# A helical minibinder against a dipteran Ska2 N-terminal domain-containing protein

The surface covered on this dipteran Ska2 N-terminal domain-containing protein ran along two helices and the loop between them. It was a long hydrophobic strip, with acidic residues near the loop and a tyrosine among basic residues toward the opposite end. All structures and binding effects described here came from computational prediction rather than measurement.

Target sequence: MTTQDLTHLEQTVASAGTHLTTVQTKLSEVEKSLANPGEEIDDVCVMELLESMTEVKNEYQNLRKDLKEVQQLQKEMTNTLRYQMSTMKQTFNMLKRRIELKAPQN

Starting binder sequence: SSINEQLIEPIEIDMRIAKLLYIKAKRQPDERDEVIEILEKLERIFAEDEESDDPELQAAKDELKALLEGLRKALEAA

Folding the sequences together gives this model.
Amino acid sequence: MTTQDLTHLEQTVASAGTHLTTVQTKLSEVEKSLANPGEEIDDVCVMELLESMTEVKNEYQNLRKDLKEVQQLQKEMTNTLRYQMSTMKQTFNMLKRRIELKAPQN
Amino acid sequence: SSINEQLIEPIEIDMRIAKLLYIKAKRQPDERDEVIEILEKLERIFAEDEESDDPELQAAKDELKALLEGLRKALEAA
């Protein structure tokens, strides 16, 4: 994972968070106005809320995809380390056996 | 991280928007059919949504689907 990858991830989270806060604020304003029974809900307002939520959802889906890729890389690194440790253990045991026996018998 | 928890909040907001659509149809009866069409579109979009292996996230998705269907049927029955 490079510095650019981390920066992209951070920008994606921040953008989604900003969009979500904007939607929540607008939604709360509309809900508050409905305390007046004669107040109507504008079609453009609802469509803007739905479009904003679609964009936020897409941003979170992209973030989930990126996180799955990081998790897969971490799994691959763990498996590689496990294999390397097994190889080092075999080498150590072979060296230890030679030291302890000094002279193998037929 | 808590990315699955962050995916639940947008679903809860979508449920609030669905309830606004219902209120709109009740207050503005000449727009009832248009709201029904919007709810049907949302039902199709969320029916296509990928299932999650996070039980809490999946429960939120299921709740939204049930709400959309319930609100649409309530308007159709009126």
């Amino acid at each position: 994972m490079t510095t650019q990858d981390l920066t992209h991830l951070e920008q994606t989270v921040a953008s989604a968070g900003t969009h979500l806060t904007t939607v929540q604020t607008k939604l709360s304003e509309v809900e508050k106005s409905l305390a007046n029974p004669g107040e109507e809900i504008d079609d453009v307002c609802v469509m803007e809320l739905l479009e904003s939520m679609t964009e936020v959802k897409n941003e979170y889906q992209n973030l989930r995809k990126d996180l799955k890729e990081v998790q897969q890389l971490q799994k691959e690194m763990t498996n590689t380390l496990r294999y390397q440790m097994s190889t080092m253990k075999q080498t150590f045991n072979m060296l230890k056996r030679r030291i302890e026996l000094k002279a193998p018998q037929n | 991280s808590s990315i699955n928890e962050q995916l639940i909040e947008p679903i809860e907001i979508d449920m609030r928007i669905a309830k606004l659509l219902y209120i709109k149809a009740k207050r503005q009866p000449d727009e009832r059919d248009e709201v029904i069409e919007i709810l049907e579109k949302l039902e199709r979009i969320f029916a296509e949504d990928e299932e999650s292996d996070d039980p809490e996230l999946q429960a939120a998705k299921d709740e939204l689907k049930a709400l959309l269907e319930g609100l649409r049927k309530a308007l159709e029955a009126a």

The 78-residue binder laid its first helix along the strip. Each variant was built on the incumbent, the best design up to that point, and compared with it. All changes were to the binder.

## The first helix and the loop after it

L7F/L20K was predicted to bind much more weakly than the start. Binder L7 had rested against target Y60 and R64, and binder L20 against target L27, V30 and I41. The variant could not be placed reliably. Lysine's charge probably suited that hydrophobic patch poorly, though the bulkier phenylalanine may also have contributed.

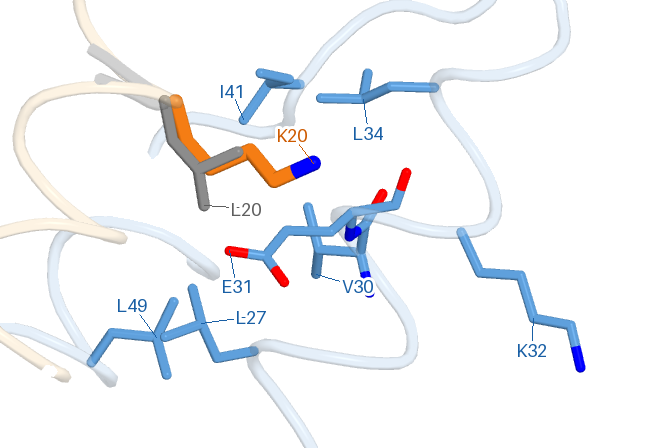
L20K laid onto the earlier pose near target L27, V30 and I41, with the old side chain gray, the new one orange and target residues blue. Throughout, dashed lines are the polar contacts of just the one model drawn; the description keeps to bonds found in a majority of the models.

With Q6V/Q28R, predicted affinity also decreased sharply. Binder Q6 had only grazed target Y60 and L63, while Q28, in the binder's loop, had touched target E40 and hydrogen-bonded to the I41 backbone. No dependable pose emerged to show which change mattered.

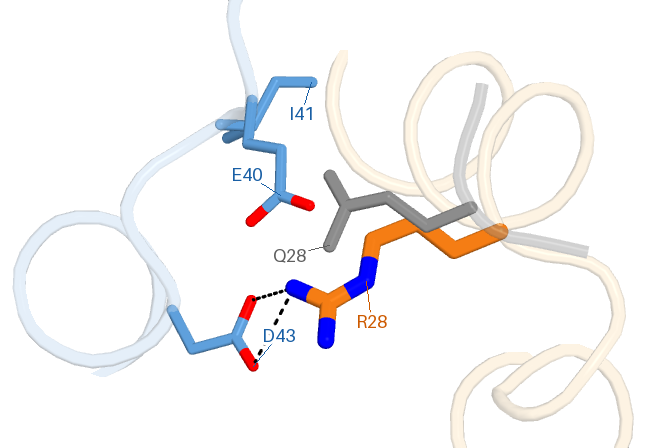
Q28R beside target E40, I41 and D43.

L7M/P10A was predicted to strengthen binding and became the incumbent. Binder M7 kept the contact with target Y60, while A10 only brushed that ring, on which proline had rested. Binder Q6 gained a hydrogen bond to the same tyrosine. Proline interrupts helical backbone hydrogen bonding, so its removal plausibly helped, although its effect was not isolated.

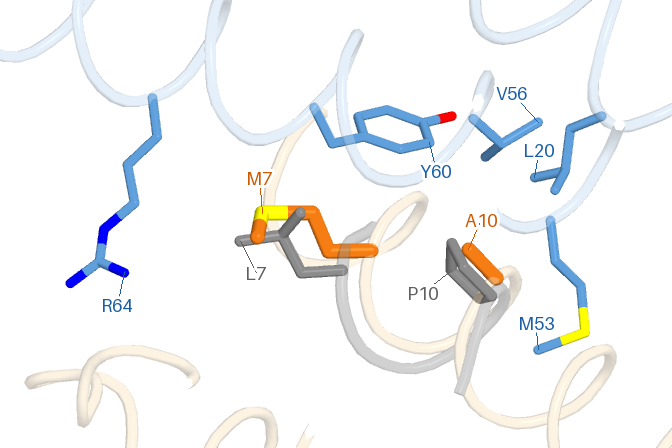
P10A and L7M with target L20, V56, Y60 and R64.

Q28R/K61I was expected to reduce affinity and was set aside. Isoleucine in the binder's third helix removed a positive charge near target R64, seemingly a benefit. However, binder R28 scarcely reached target E40, and binder positions 28 and 24 both lost their hydrogen bonds to the target's I41 backbone, which may have cost more.

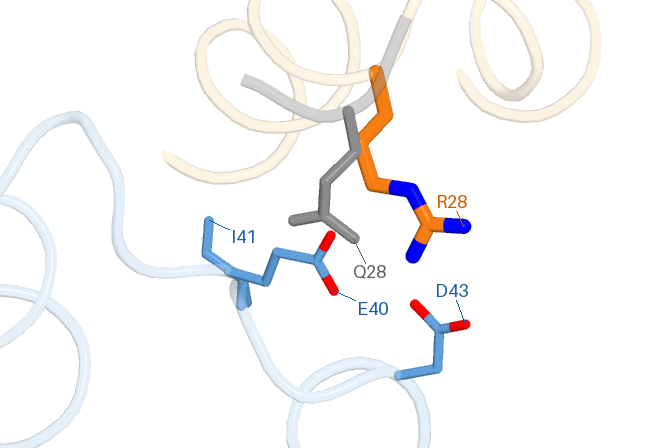
Q28R and target residues E40, I41 and D43.

The model made Q6N/K24L far less likely to bind and found no trustworthy placement for it. Binder Q6 had hydrogen-bonded to target Y60, and binder K24 had bonded to the target's I41 backbone and formed a salt bridge with D43. Leucine could supply neither of lysine's polar interactions, a plausible cause, but the shorter asparagine could have shared the blame.

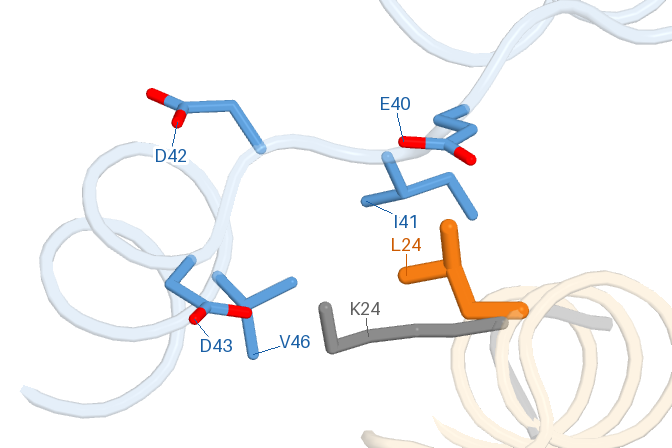
K24L laid onto the earlier pose near target I41, D43 and V46.

## The surface around target V56 and Y60

Predicted affinity decreased with A10L/E51S. Binder L10 pressed on target L20, M53, V56, K57 and Y60, where alanine had made only light contact, and binder Q6 lost its hydrogen bond to Y60. Binder loop position 51 had no lasting contact either way. Despite the added packing, leucine may have been too bulky for the helix to sit comfortably.

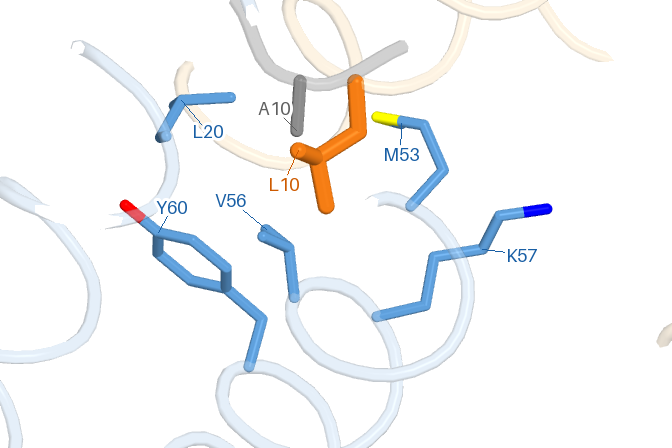
A10L among target L20, M53, V56, K57 and Y60.

Q6R/D14L was predicted to bind more tightly, and both changes were carried forward. Binder L14 replaced a charge beside target M53 with a hydrophobic side chain that also reached V56, probably a better match. Binder R6 lay against target L63, giving up glutamine's bond to Y60. The pose shifted, bringing binder I3, M7 and I11 onto target D66, L63 and Y60 respectively, while binder K24 lost its salt bridge.

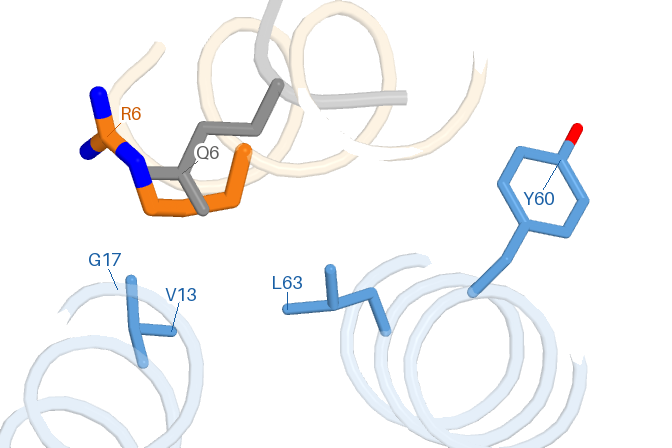
Q6R near target V13, G17, Y60 and L63.

I11V/I45F increased predicted affinity and took over as the incumbent. Binder V11 still touched target Y60. In the binder's second helix, F45 spread across target K57, Y60 and Q61, where isoleucine had met only K57. Binder I17 and L21 also gained packing on target L49 and V46, so the benefit may have come from a broader adjustment of fit.

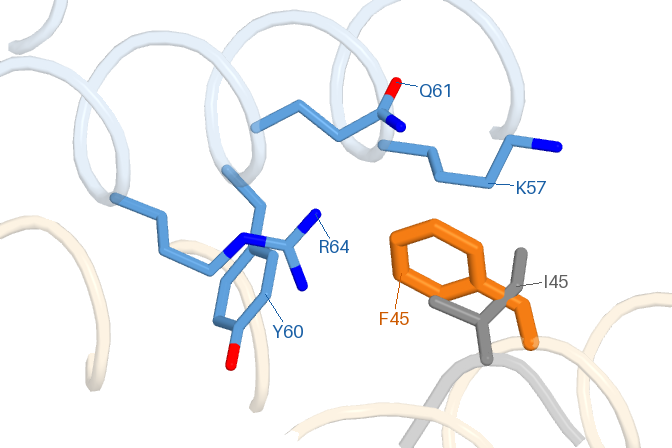
I45F beside target K57, Y60, Q61 and R64.

A10Y/I13L was predicted to weaken binding greatly. Binder A10 had sat against target L20 and Y60. Tyrosine left Y60, reached target A16, V56, E59 and L63, and hydrogen-bonded to H19, while binder L13 kept isoleucine's partners and added target V23. Binder I3, R6 and I17 each lost an existing contact, suggesting again that bulk at position 10 disturbed the helix's seating.

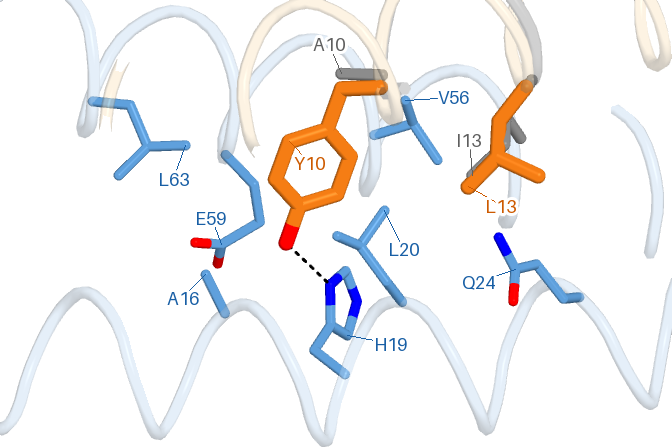
A10Y and I13L among target H19, L20, Q24, V56 and L63.

E31Q/F45Y left predicted affinity about the same, and the incumbent stayed. Binder position 31 touched target V46 with either side chain. Binder Y45 kept target K57 and Y60 but lost Q61, and its hydroxyl found no hydrogen-bond partner on the target.

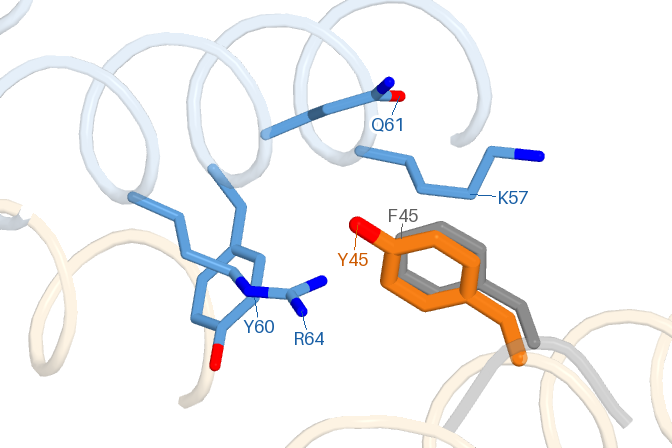
F45Y beside target K57, Y60 and Q61.

E34D/F45A was likewise predicted to bind about as tightly as the incumbent, and was not adopted. Binder E34 had touched target V46, and F45 had covered target K57, Y60 and Q61, whereas neither replacement held a stable contact. The contacts did not explain this tolerance, which argued against crediting the ring alone for the earlier gain.

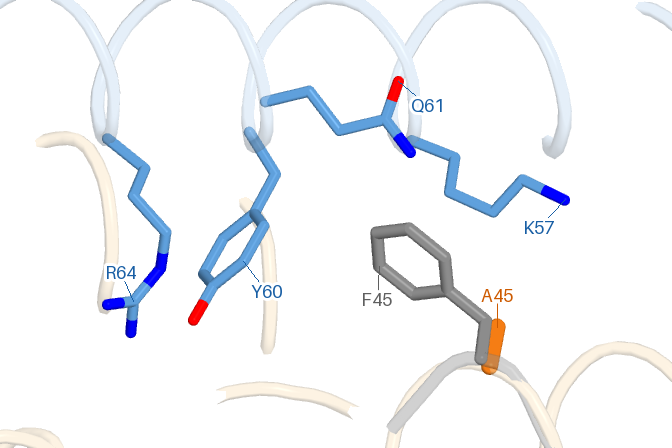
F45A with target K57, Y60 and Q61.

## The target's acidic loop and its neighbors

R27S/E31K was expected to enhance affinity and became the incumbent. Serine gave up binder R27's contact with target L34. Binder K31 formed a salt bridge with target D43, where glutamate had merely touched V46, and binder I13 and L20 gained packing on target L27 and I41. Matching the acidic surface with a positive charge was a likely reason, though the two changes were not separated.

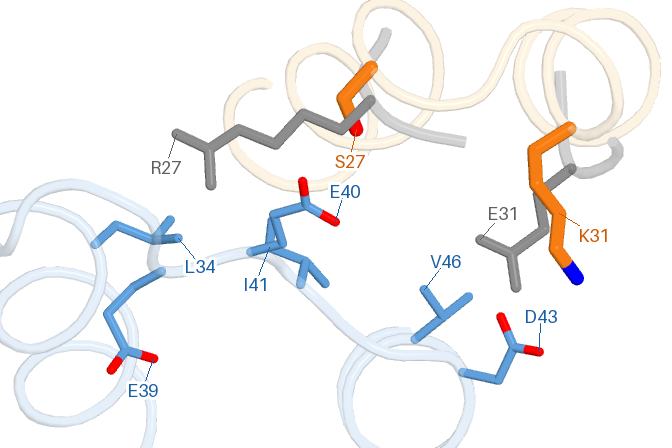
R27S and E31K near target L34, I41, D43 and V46.

E9N/L20H was less likely to bind, by the model. Binder N9 gained a hydrogen bond to target Q24, which glutamate had hardly reached, and binder H20 gained one to target E31. But histidine lacked leucine's packing on target V30 and I41, and binder K24 lost its links to the I41 backbone and D43. The new polar contacts apparently could not offset a looser hold on the loop.

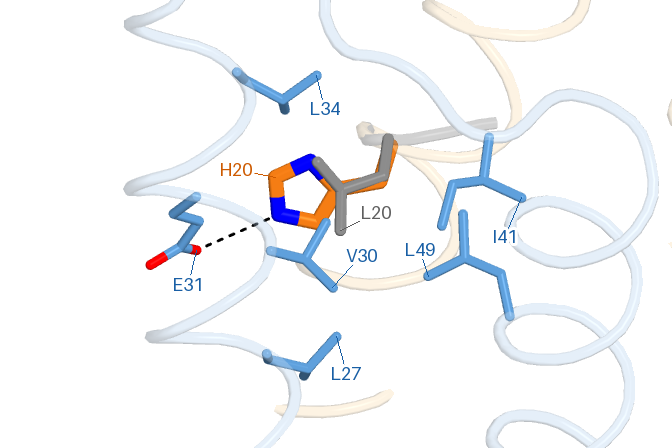
L20H among target V30, E31, L34, I41 and L49.

## The patch around target L63 and R64

Predicted affinity hardly moved with R6E/K61R, so the incumbent remained. Binder position 6 lay against target L63 with either charge, suggesting that the side chain's carbon stem mattered more than its tip. Binder R61 turned a glancing contact with target Y60 into a hydrogen bond but sat near the like charge of R64, and these effects may have cancelled.

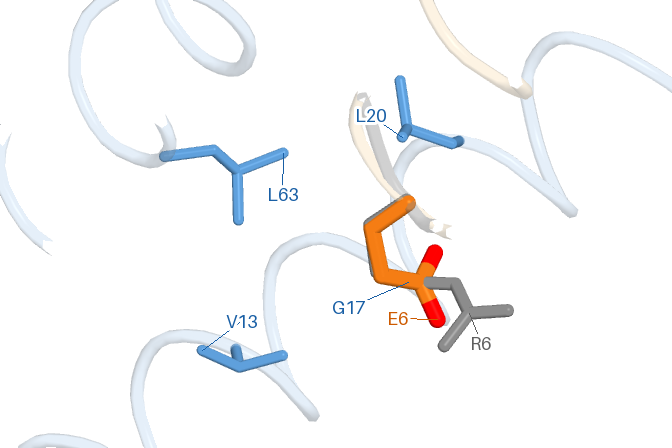
R6E near target V13, G17, L20 and L63.

M7F/I38Q was predicted to bind more weakly. Binder F7 kept methionine's contacts with target Y60, L63 and R64 and added L67, but binder I3 and R6 slipped off target D66 and L63. In the second helix, binder Q38 kept target L50 and lost M53. Either crowding by the ring or a polar amide on hydrophobic surface could have been responsible.

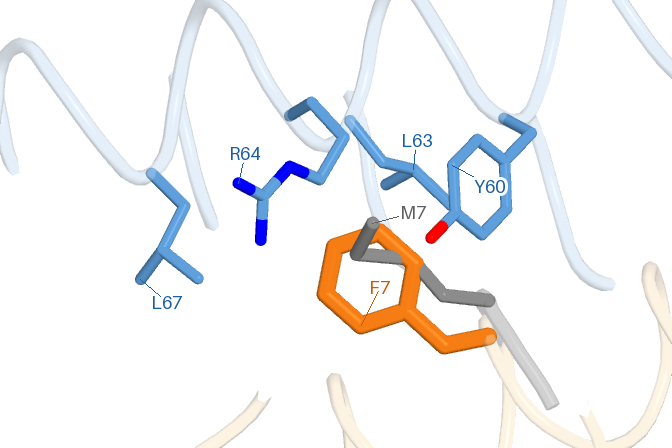
M7F against target Y60, L63, R64 and L67.

M7I/K31Q made little difference to expected affinity and was not kept. Binder I7 also added target L67 to methionine's partners, so reaching that residue was not evidently harmful in itself. Binder Q31 replaced the salt bridge to target D43 with a hydrogen bond, suggesting that a neutral donor could serve there.

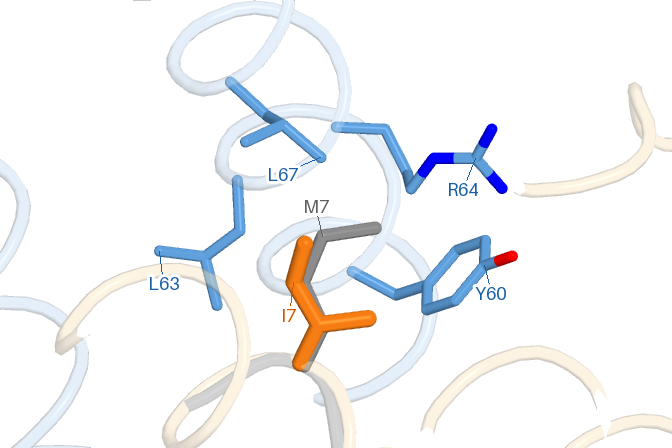
M7I against target Y60, L63, R64 and L67.

## The middle of the strip

R6H/I17L decreased predicted affinity. Binder H6 kept target L63 and added G17, while binder L17 met the same target residues as isoleucine: L27, L49, S52 and M53. Those local contacts explained little. Elsewhere, binder I13 and L20 lost target L27 and I41, and binder K24 lost its salt bridge, so altered side-chain shape may have nudged the helix.

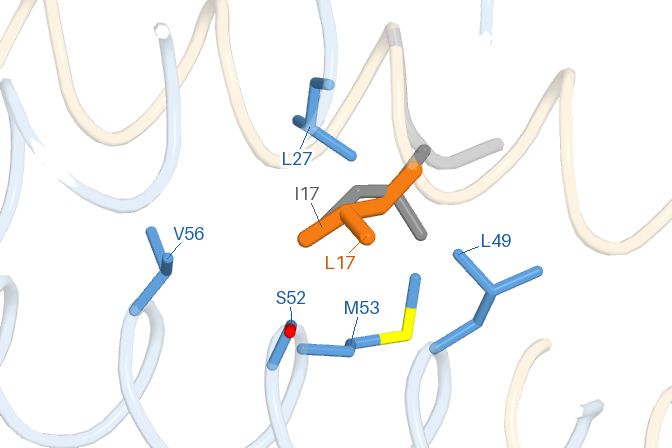
I17L among target L27, L49, S52 and M53.

L14M/R16I was predicted to weaken binding. Binder M14 extended leucine's contacts with target M53 and V56 to K57 and Y60. Binder R16 had lain across target L27, hydrogen-bonded to S28 and paired with the charge of E31, whereas isoleucine only skimmed that edge. Losing those polar interactions seemed the likelier cause.

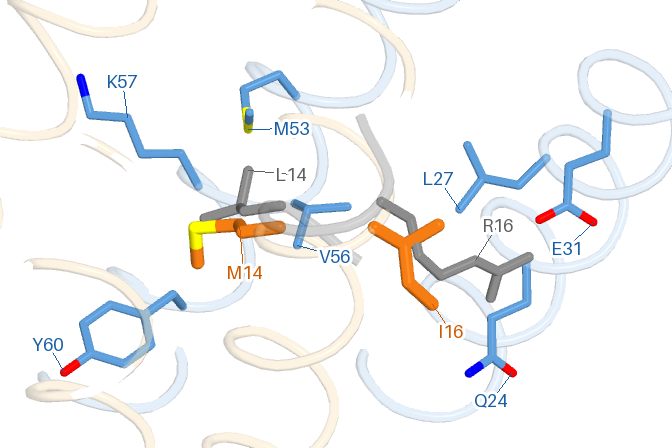
L14M and R16I with target L27, E31, M53, V56 and Y60.

## The whole interface

The best design overall carried Q6R/L7M/P10A/I11V/D14L/R27S/E31K/I45F. It was predicted to bind far more tightly than the start, with a confidently modelled interface.

Final binder sequence: SSINERMIEAVEILMRIAKLLYIKAKSQPDKRDEVIEILEKLERFFAEDEESDDPELQAAKDELKALLEGLRKALEAA

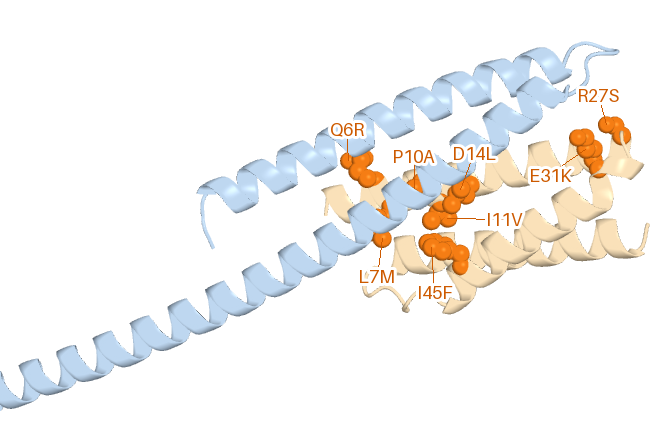
The final complex, with the target pale blue, the binder pale orange and side chains that differ from the start as orange spheres.

The predictions favored a first helix with an aliphatic face, formed by binder I3, M7, A10, V11, I13, L14, I17, L20 and L21 and supported by I38 from the second helix. Alanine fared best at binder position 10, methionine or isoleucine suited 7, and leucine suited 14 and 20. Around this face, they favored binder R16 against target S28 and E31, binder K24 against the target's I41 backbone and D43, and lysine or glutamine at binder position 31. Binder position 6 accepted arginine or glutamate, and 45 did not need a ring.

Because changes came in pairs, the warnings for single positions remained inferences. In the binder, the predictions disfavored proline or bulk at 10, phenylalanine at 7, polar residues at 20 and 38, and hydrophobic replacements for R16 or K24. Extra contacts at one position often brought no predicted gain when established ones were lost elsewhere along the helix.